Researcher: The target is a bacterial ABM domain-containing protein: MALQDQPAYIIKMRAKPGLGDQLFELATAGMKKSGSSDRFIMAREDEDPDVLWNFEVFRSEEVKDAYENGPLADELRDEIIGLLAEPPMRIPVHPYSALPADPS

The starting design is an 85-residue minibinder: MKLEEIDVSELNPRVFDPGFAKEPKAYRYEKDGVTYQILVYKTKKGKVYLSVAESSGRPIARIDLEGKDTDISPEEVVEYVESVI

Structure prediction before any mutation:
């Protein structure tokens, strides 16, 4: 499974003012619980702690589809959407390179 | 200042995922040369929201419509959109 064959998203989320900590904790815990990602990087903007960026890499298209249509993703989206000040941005991508190259 | 109901398939997929939404209603709103898209929807747990973005994909706002259903009037939609643009 080459990294470039893995579907991924770059996601931006803006929490309601002052809810950045809650958004970050919820999103991180949700990603860990799902087990659908080989890797993800969650970051907060230095100048605005209510803004979260996530780079999320799925094991395969099949795993991505199963997660996205499953109950855990639905539950996480319901909880996250309540914390947001605006719609999230989601940009579909495929990773090109990474260090370490093997997510294990 | 015109509100038009549109098919959810016309929404910019960068900022709208209508497949997640229950009972979605989508709109286009034009004001001062800027075109906006709006999605009024219910989550699977029954929470009702109104999301606004520029048609280009720049997110604007998401409003919690507590006490409402997705059957809000076009006049109400315009009022909500105007409050955040």
């Amino acid at each position: 499974m080459a990294l470039q064959d893995q579907p991924a998203y770059i996601i931006k989320m803006r929490a309601k003012p002052g809810l950045g900590d809650q958004l970050f904790e919820l999103a991180t815990a949700g990603m860990k619980k799902s087990g659908s990602s080989d890797r993800f990087i969650m970051a907060r903007e230095d100048e605005d702690p209510d803004v979260l960026w996530n780079f999320e890499v799925f094991r395969s298209e099949e795993v991505k589809d199963a997660y996205e249509n499953g109950p855990l993703a639905d539950e996480l989206r319901d909880e996250i959407i309540g914390l947001l000040a605006e719609p999230p941005m989601r940009i579909p991508v495929h990773p090109y390179s990474a260090l370490p190259a093997d997510p294990s | 200042m015109k509100l038009e109901e549109i098919d959810v398939s016309e929404l910019n997929p960068r900022v709208f995922d209508p497949g997640f939404a229950k009972e979605p209603k989508a709109y286009r709103y034009e004001k001062d040369g800027v075109t906006y898209q709006i999605l009024v929807y219910k989550t699977k747990k029954g929470k009702v929201y109104l999301s606004v973005a520029e048609s280009s994909g720049r997110p604007i706002a998401r409003i919690d419509l507590e006490g409402k259903d997705t059957d809000i009037s076009p006049e109400e939609v315009v009022e909500y959109v105007e409050s955040v643009i």

How does it sit on the target?

Modeller: Every structure and binding effect here, however plausible, is computed rather than measured. Binder R62, on strand 5, pairs backbone to backbone with target A85, while binder S51 and P59 rest against the same target loop around P87. Binder R14, V15 and D17 meet the target strand at M89 and R90. Binder F20, K44, K45 and Y49 line the target helix spanning D74 to I81.

Researcher: If this parent acquires V52N, which way does binding move?

Modeller: Downward, most likely. Binder V52, on strand 4, only grazes target P87, yet the mutant has no reliable docked arrangement. So faint a contact hardly explains that; asparagine may suit the strand less well than valine.

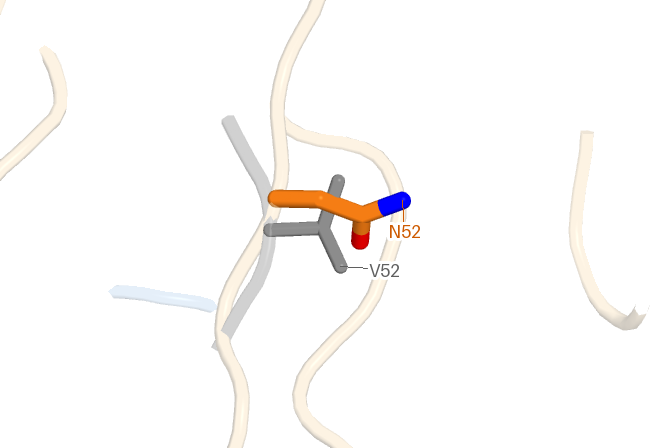
V52N, with no target residue near enough to draw; close-ups show the old side chain gray, the new one orange and target residues blue. These views use one predicted model apiece and draw its polar contacts as dashes; only those that persist from model to model count as bonds in the text.

Researcher: Does the R62N mutant bind less or more avidly than the parent?

Modeller: Far more avidly, by prediction, and it becomes the parent. Asparagine keeps the pairing with target A85 and the hydrogen bonds to the backbone of target I81 and L84. Arginine puts a positive charge near target K16, so removing it plausibly relieves repulsion. Binder Y49 also gains contact with target G82.

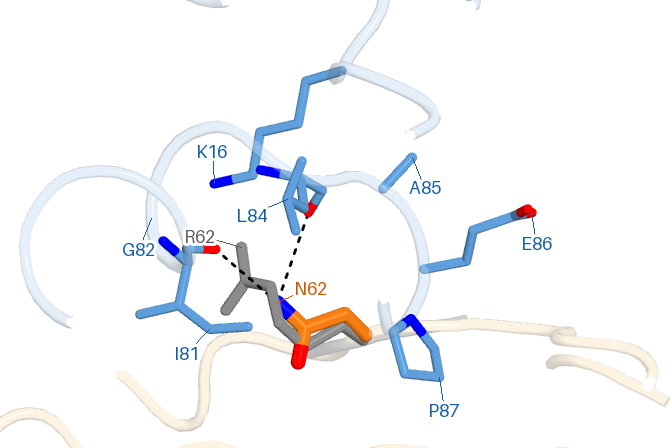
R62N amid target K16, I81, L84, A85 and E86.

Researcher: Might V15M be expected to bind more poorly?

Modeller: Yes, poorer binding is expected. The binder's loop valine sits against target M89, whereas methionine only skims target P87, P88 and M89. A new hydrogen bond from binder T43 to target D78 apparently cannot make up for losing the compact fit.

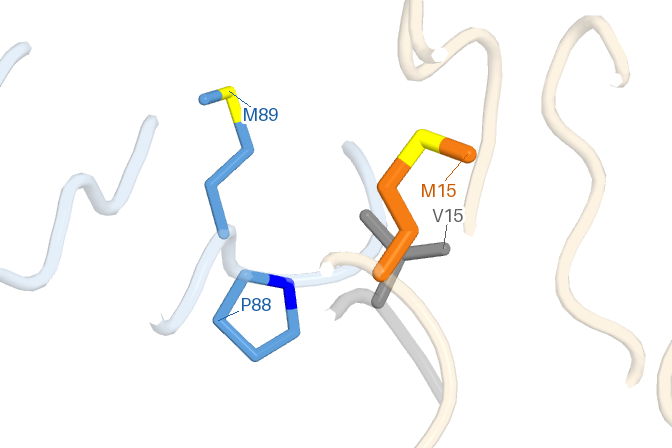
V15M beside target P88 and M89.

Researcher: Is K44G with I60F a gain-of-affinity combination?

Modeller: No, predicted affinity falls sharply, and the mutant cannot be placed with confidence. Glycine removes the salt bridge between the binder's loop lysine and target D74. Phenylalanine adds bulk on strand 5, where isoleucine just brushes target A85 to P87. Either mutation, or both, could be responsible.

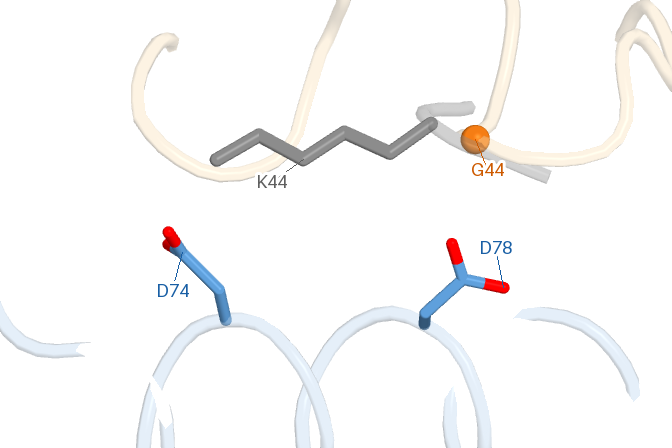
K44G, laid onto the parent's pose, near target D74 and D78.

Researcher: Does Y41W disrupt association with the target?

Modeller: No, modelled association is about the same. On binder strand 3, tryptophan leans on target I81, which tyrosine scarcely reaches, but binder N62 loses its hydrogen bond to the target L84 backbone. The two effects may cancel, and the parent keeps Y41.

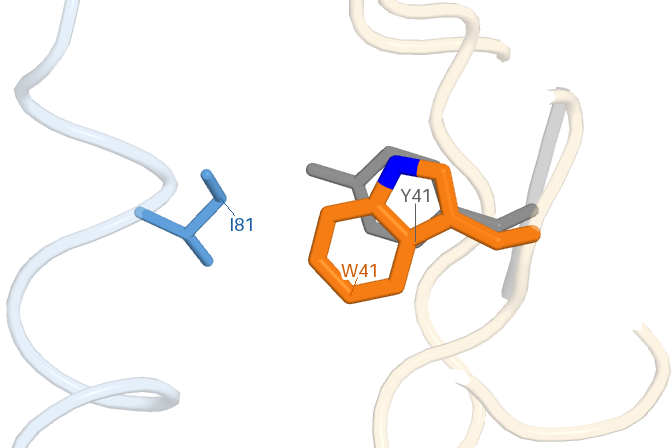
Y41W next to target I81.

Researcher: Suppose the parent takes N62Y. Where does binding go?

Modeller: Probably down. Tyrosine keeps the pairing with target A85 and spreads over target I81, L84 and E86 to P88, but gives up asparagine's other hydrogen bonds. Binder Y49 and S51 also lose their packing against target G82 and P87 respectively, suggesting that the ring crowds its neighbours.

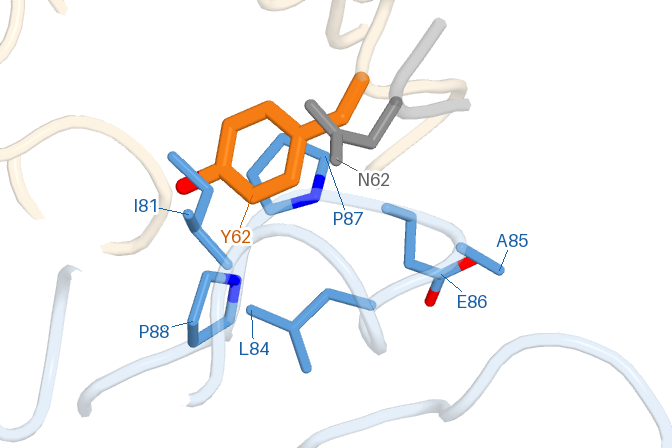
N62Y with target I81 and L84 through P88.

Researcher: And is the N62L mutant less or more avid than the parent?

Modeller: More avid in the predictions, so L62 is carried forward. Leucine also forfeits those hydrogen bonds, but nestles against target I81, E86 and P87 with the backbone pairing intact. Binder T43 gains a hydrogen bond to target D78, while binder Y49 leaves target G82. A medium-sized hydrophobic group seems to suit this site.

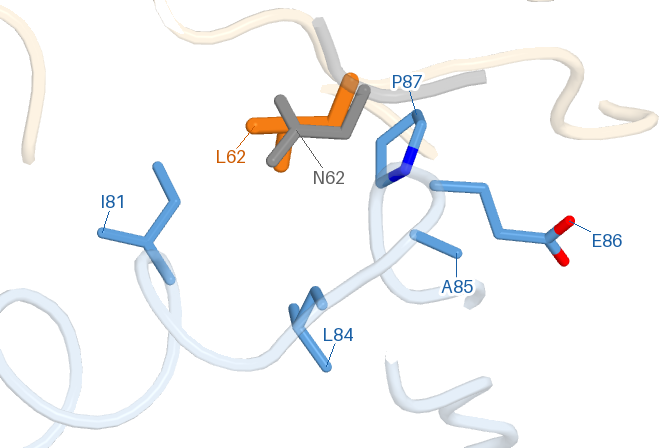
N62L with target I81 and L84 through P87.

Researcher: Should we expect poorer binding from L62K?

Modeller: Yes, far poorer binding is predicted, with no dependable bound structure. Lysine puts a charge where leucine lies against target I81 and P87. As with arginine, repulsion from target K16 is a possible cause, as is the cost of partly burying a charge.

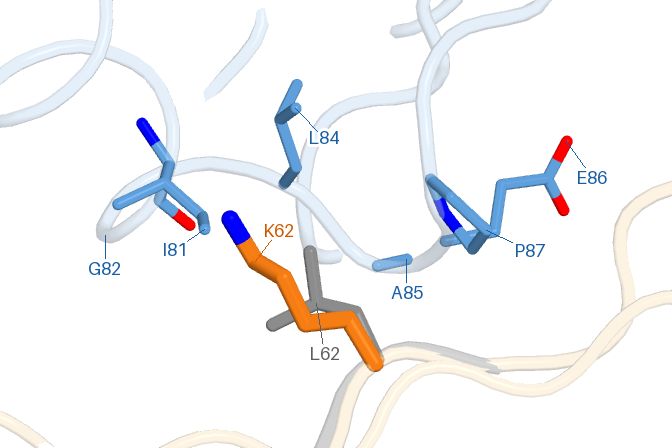
L62K, laid onto the parent's pose, near target I81, G82 and L84 through P87.

Researcher: Do R14Q and L62I together raise affinity?

Modeller: No, computed affinity is essentially unchanged, and the parent stands. Glutamine in the binder loop keeps the backbone hydrogen bond with target R90 and adds contact with target M89. Isoleucine stays paired with target A85 and trades target I81 for L84. Binder T43 and K45 lose some contact with target D78.

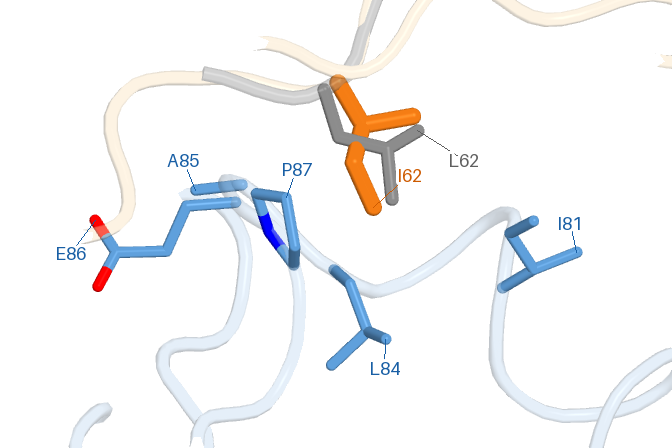
L62I beside target I81, L84, A85, E86 and P87.

Researcher: Does P59G interfere with association?

Modeller: No, it is predicted to be largely unaffected. The binder's loop proline presses on target E86 and P87, which glycine hardly meets, and binder K45 loses a backbone hydrogen bond to target D78. These contacts appear dispensable, though P59 stays.

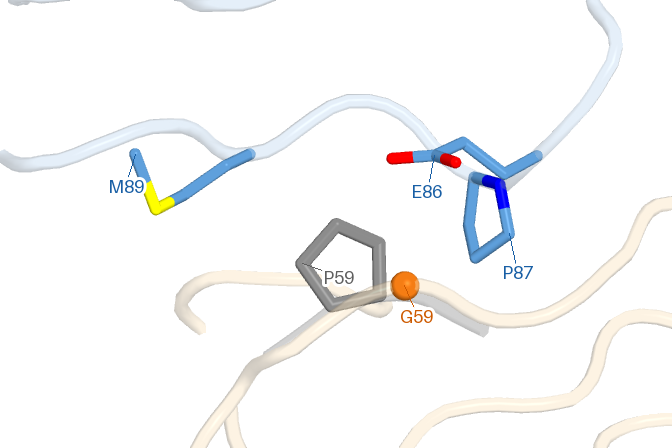
P59G near target E86, P87 and M89.

Researcher: If the parent acquires both R14Q and P59G, which way does binding shift?

Modeller: Probably nowhere, and neither is kept. Glycine again loosens contact with target E86 and P87. Glutamine loses arginine's packing against target I91 but retains the bond to target R90, so binder position 14 may work mainly through its backbone.

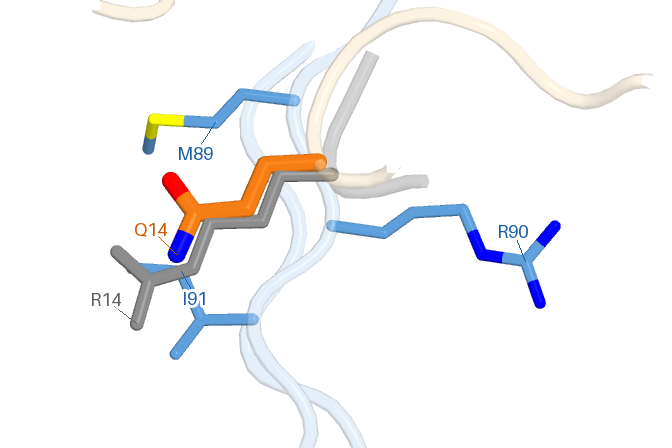
R14Q facing target M89, R90 and I91.

Researcher: Would A61H bind less or more avidly?

Modeller: About equally, as modelled, so A61 remains. On binder strand 5, alanine and histidine alike only graze target A85 to P87, so the larger side chain seems to add nothing.

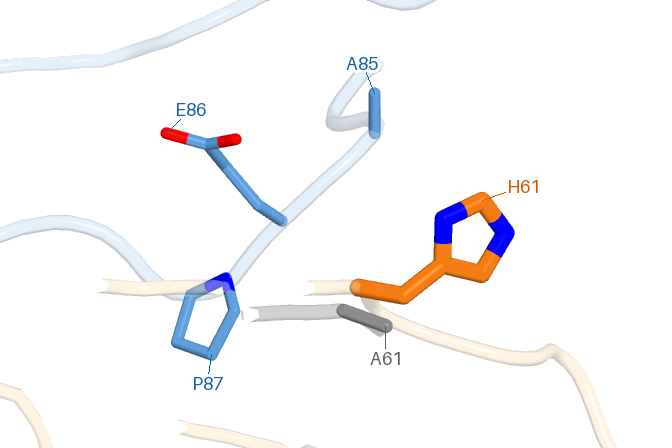
A61H alongside target A85, E86 and P87.

Researcher: Might the K44N mutant bind more weakly?

Modeller: No, similar binding is expected, and K44 stays. The binder loop swaps its salt bridge with target D74 for a hydrogen bond and adds a backbone hydrogen bond to target D78. A neutral polar group apparently suffices here.

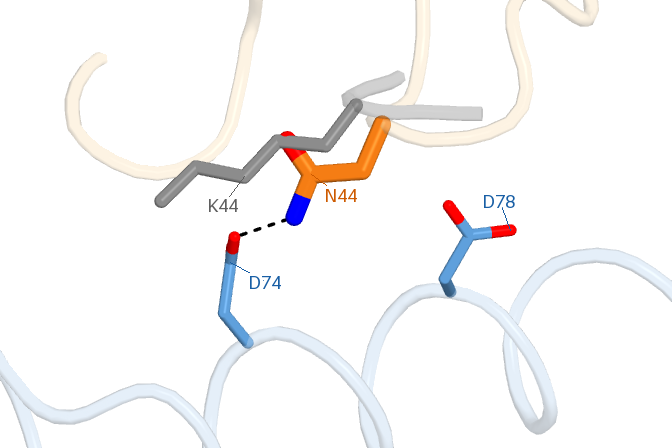
K44N opposite target D74 and D78.

Researcher: Does pairing F20Y with L62I bring a gain in affinity?

Modeller: Yes, predicted affinity improves, and both enter the parent. In the binder loop, tyrosine hydrogen-bonds to target D78 and exchanges phenylalanine's contact with target I81 for D74. Isoleucine again reaches target L84, while binder T43 and K45 let go of target D78. The flat result for L62I with R14Q hints at a role for tyrosine, but no mutant isolates it.

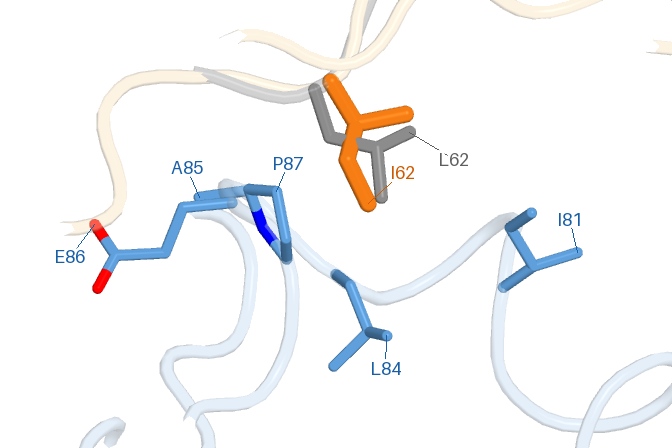
L62I among target I81 and L84 through P87.

Researcher: Is association disrupted by S51L?

Modeller: No, it is predicted to strengthen, and this becomes the parent. On binder strand 4, serine by now scarcely reaches target P87, whereas leucine sits against it, plausibly covering the nonpolar ring. Binder K22 gains a salt bridge with target D74, and binder D17 settles against target R90. Binder Y20 gains contact with target I81 but loses its hydrogen bond to target D78, so that bond looks inessential.

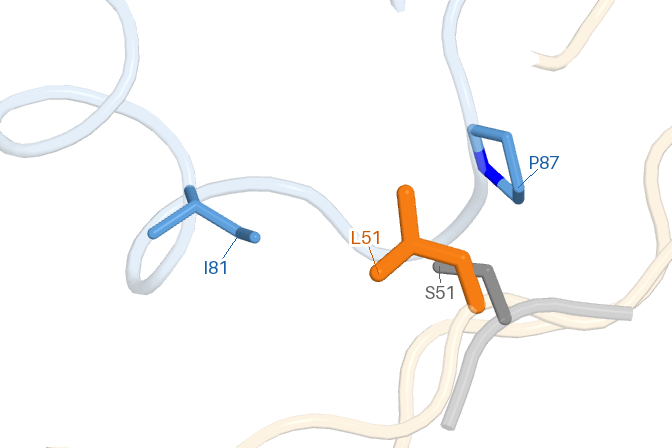
S51L with target I81 and P87.

Researcher: Were the parent to acquire T43Y, which direction would binding take?

Modeller: Most likely downward. On binder strand 3, threonine contacts target D78, and tyrosine extends to target I81 as well. However, binder Y41 loses its hold on both, and binder K44 loses its backbone hydrogen bond to target D78. The new ring may displace more useful contacts.

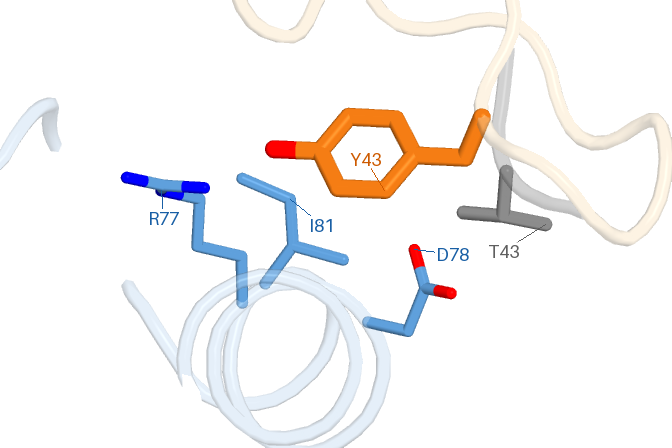
T43Y near target R77, D78 and I81.

Researcher: Which design is best overall?

Modeller: The one carrying F20Y, S51L and R62I relative to the start. It has a confidently modelled interface and is predicted to bind far better. Its sequence is: MKLEEIDVSELNPRVFDPGYAKEPKAYRYEKDGVTYQILVYKTKKGKVYLLVAESSGRPIAIIDLEGKDTDISPEEVVEYVESVI

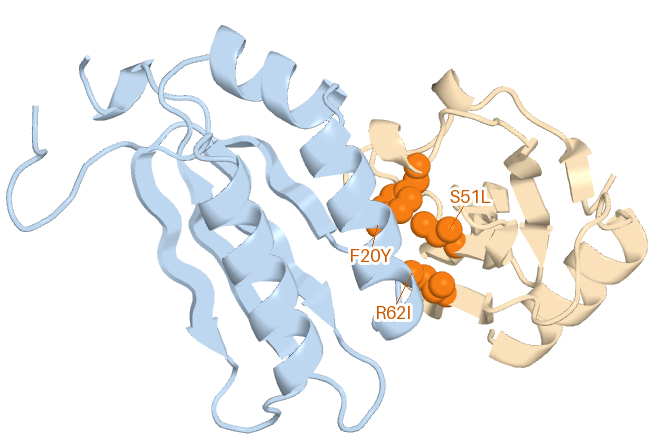
The final complex, with the target pale blue, the binder pale orange and side chains that differ from the start as orange spheres.

Researcher: What does this target want from a binder?

Modeller: The predictions favor backbone pairing with target A85 and R90, from binder positions 62 and 14, alongside nonpolar cover for target I81, P87 and M89. In the binder, that means leucine or isoleucine at 62, leucine at 51 and valine rather than methionine at 15. Aromatic rings at binder 20, 41 and 49 lie against target I81, and binder D17 and K22 supply salt bridges. Binder positions 14, 44, 59 and 61 tolerate some change.

The predictions disfavor a positive charge at binder 62, a bulky tyrosine at 62 or 43, asparagine at 52, and K44G combined with I60F. A larger side chain seems to help only when its new contacts outweigh what its neighbours lose.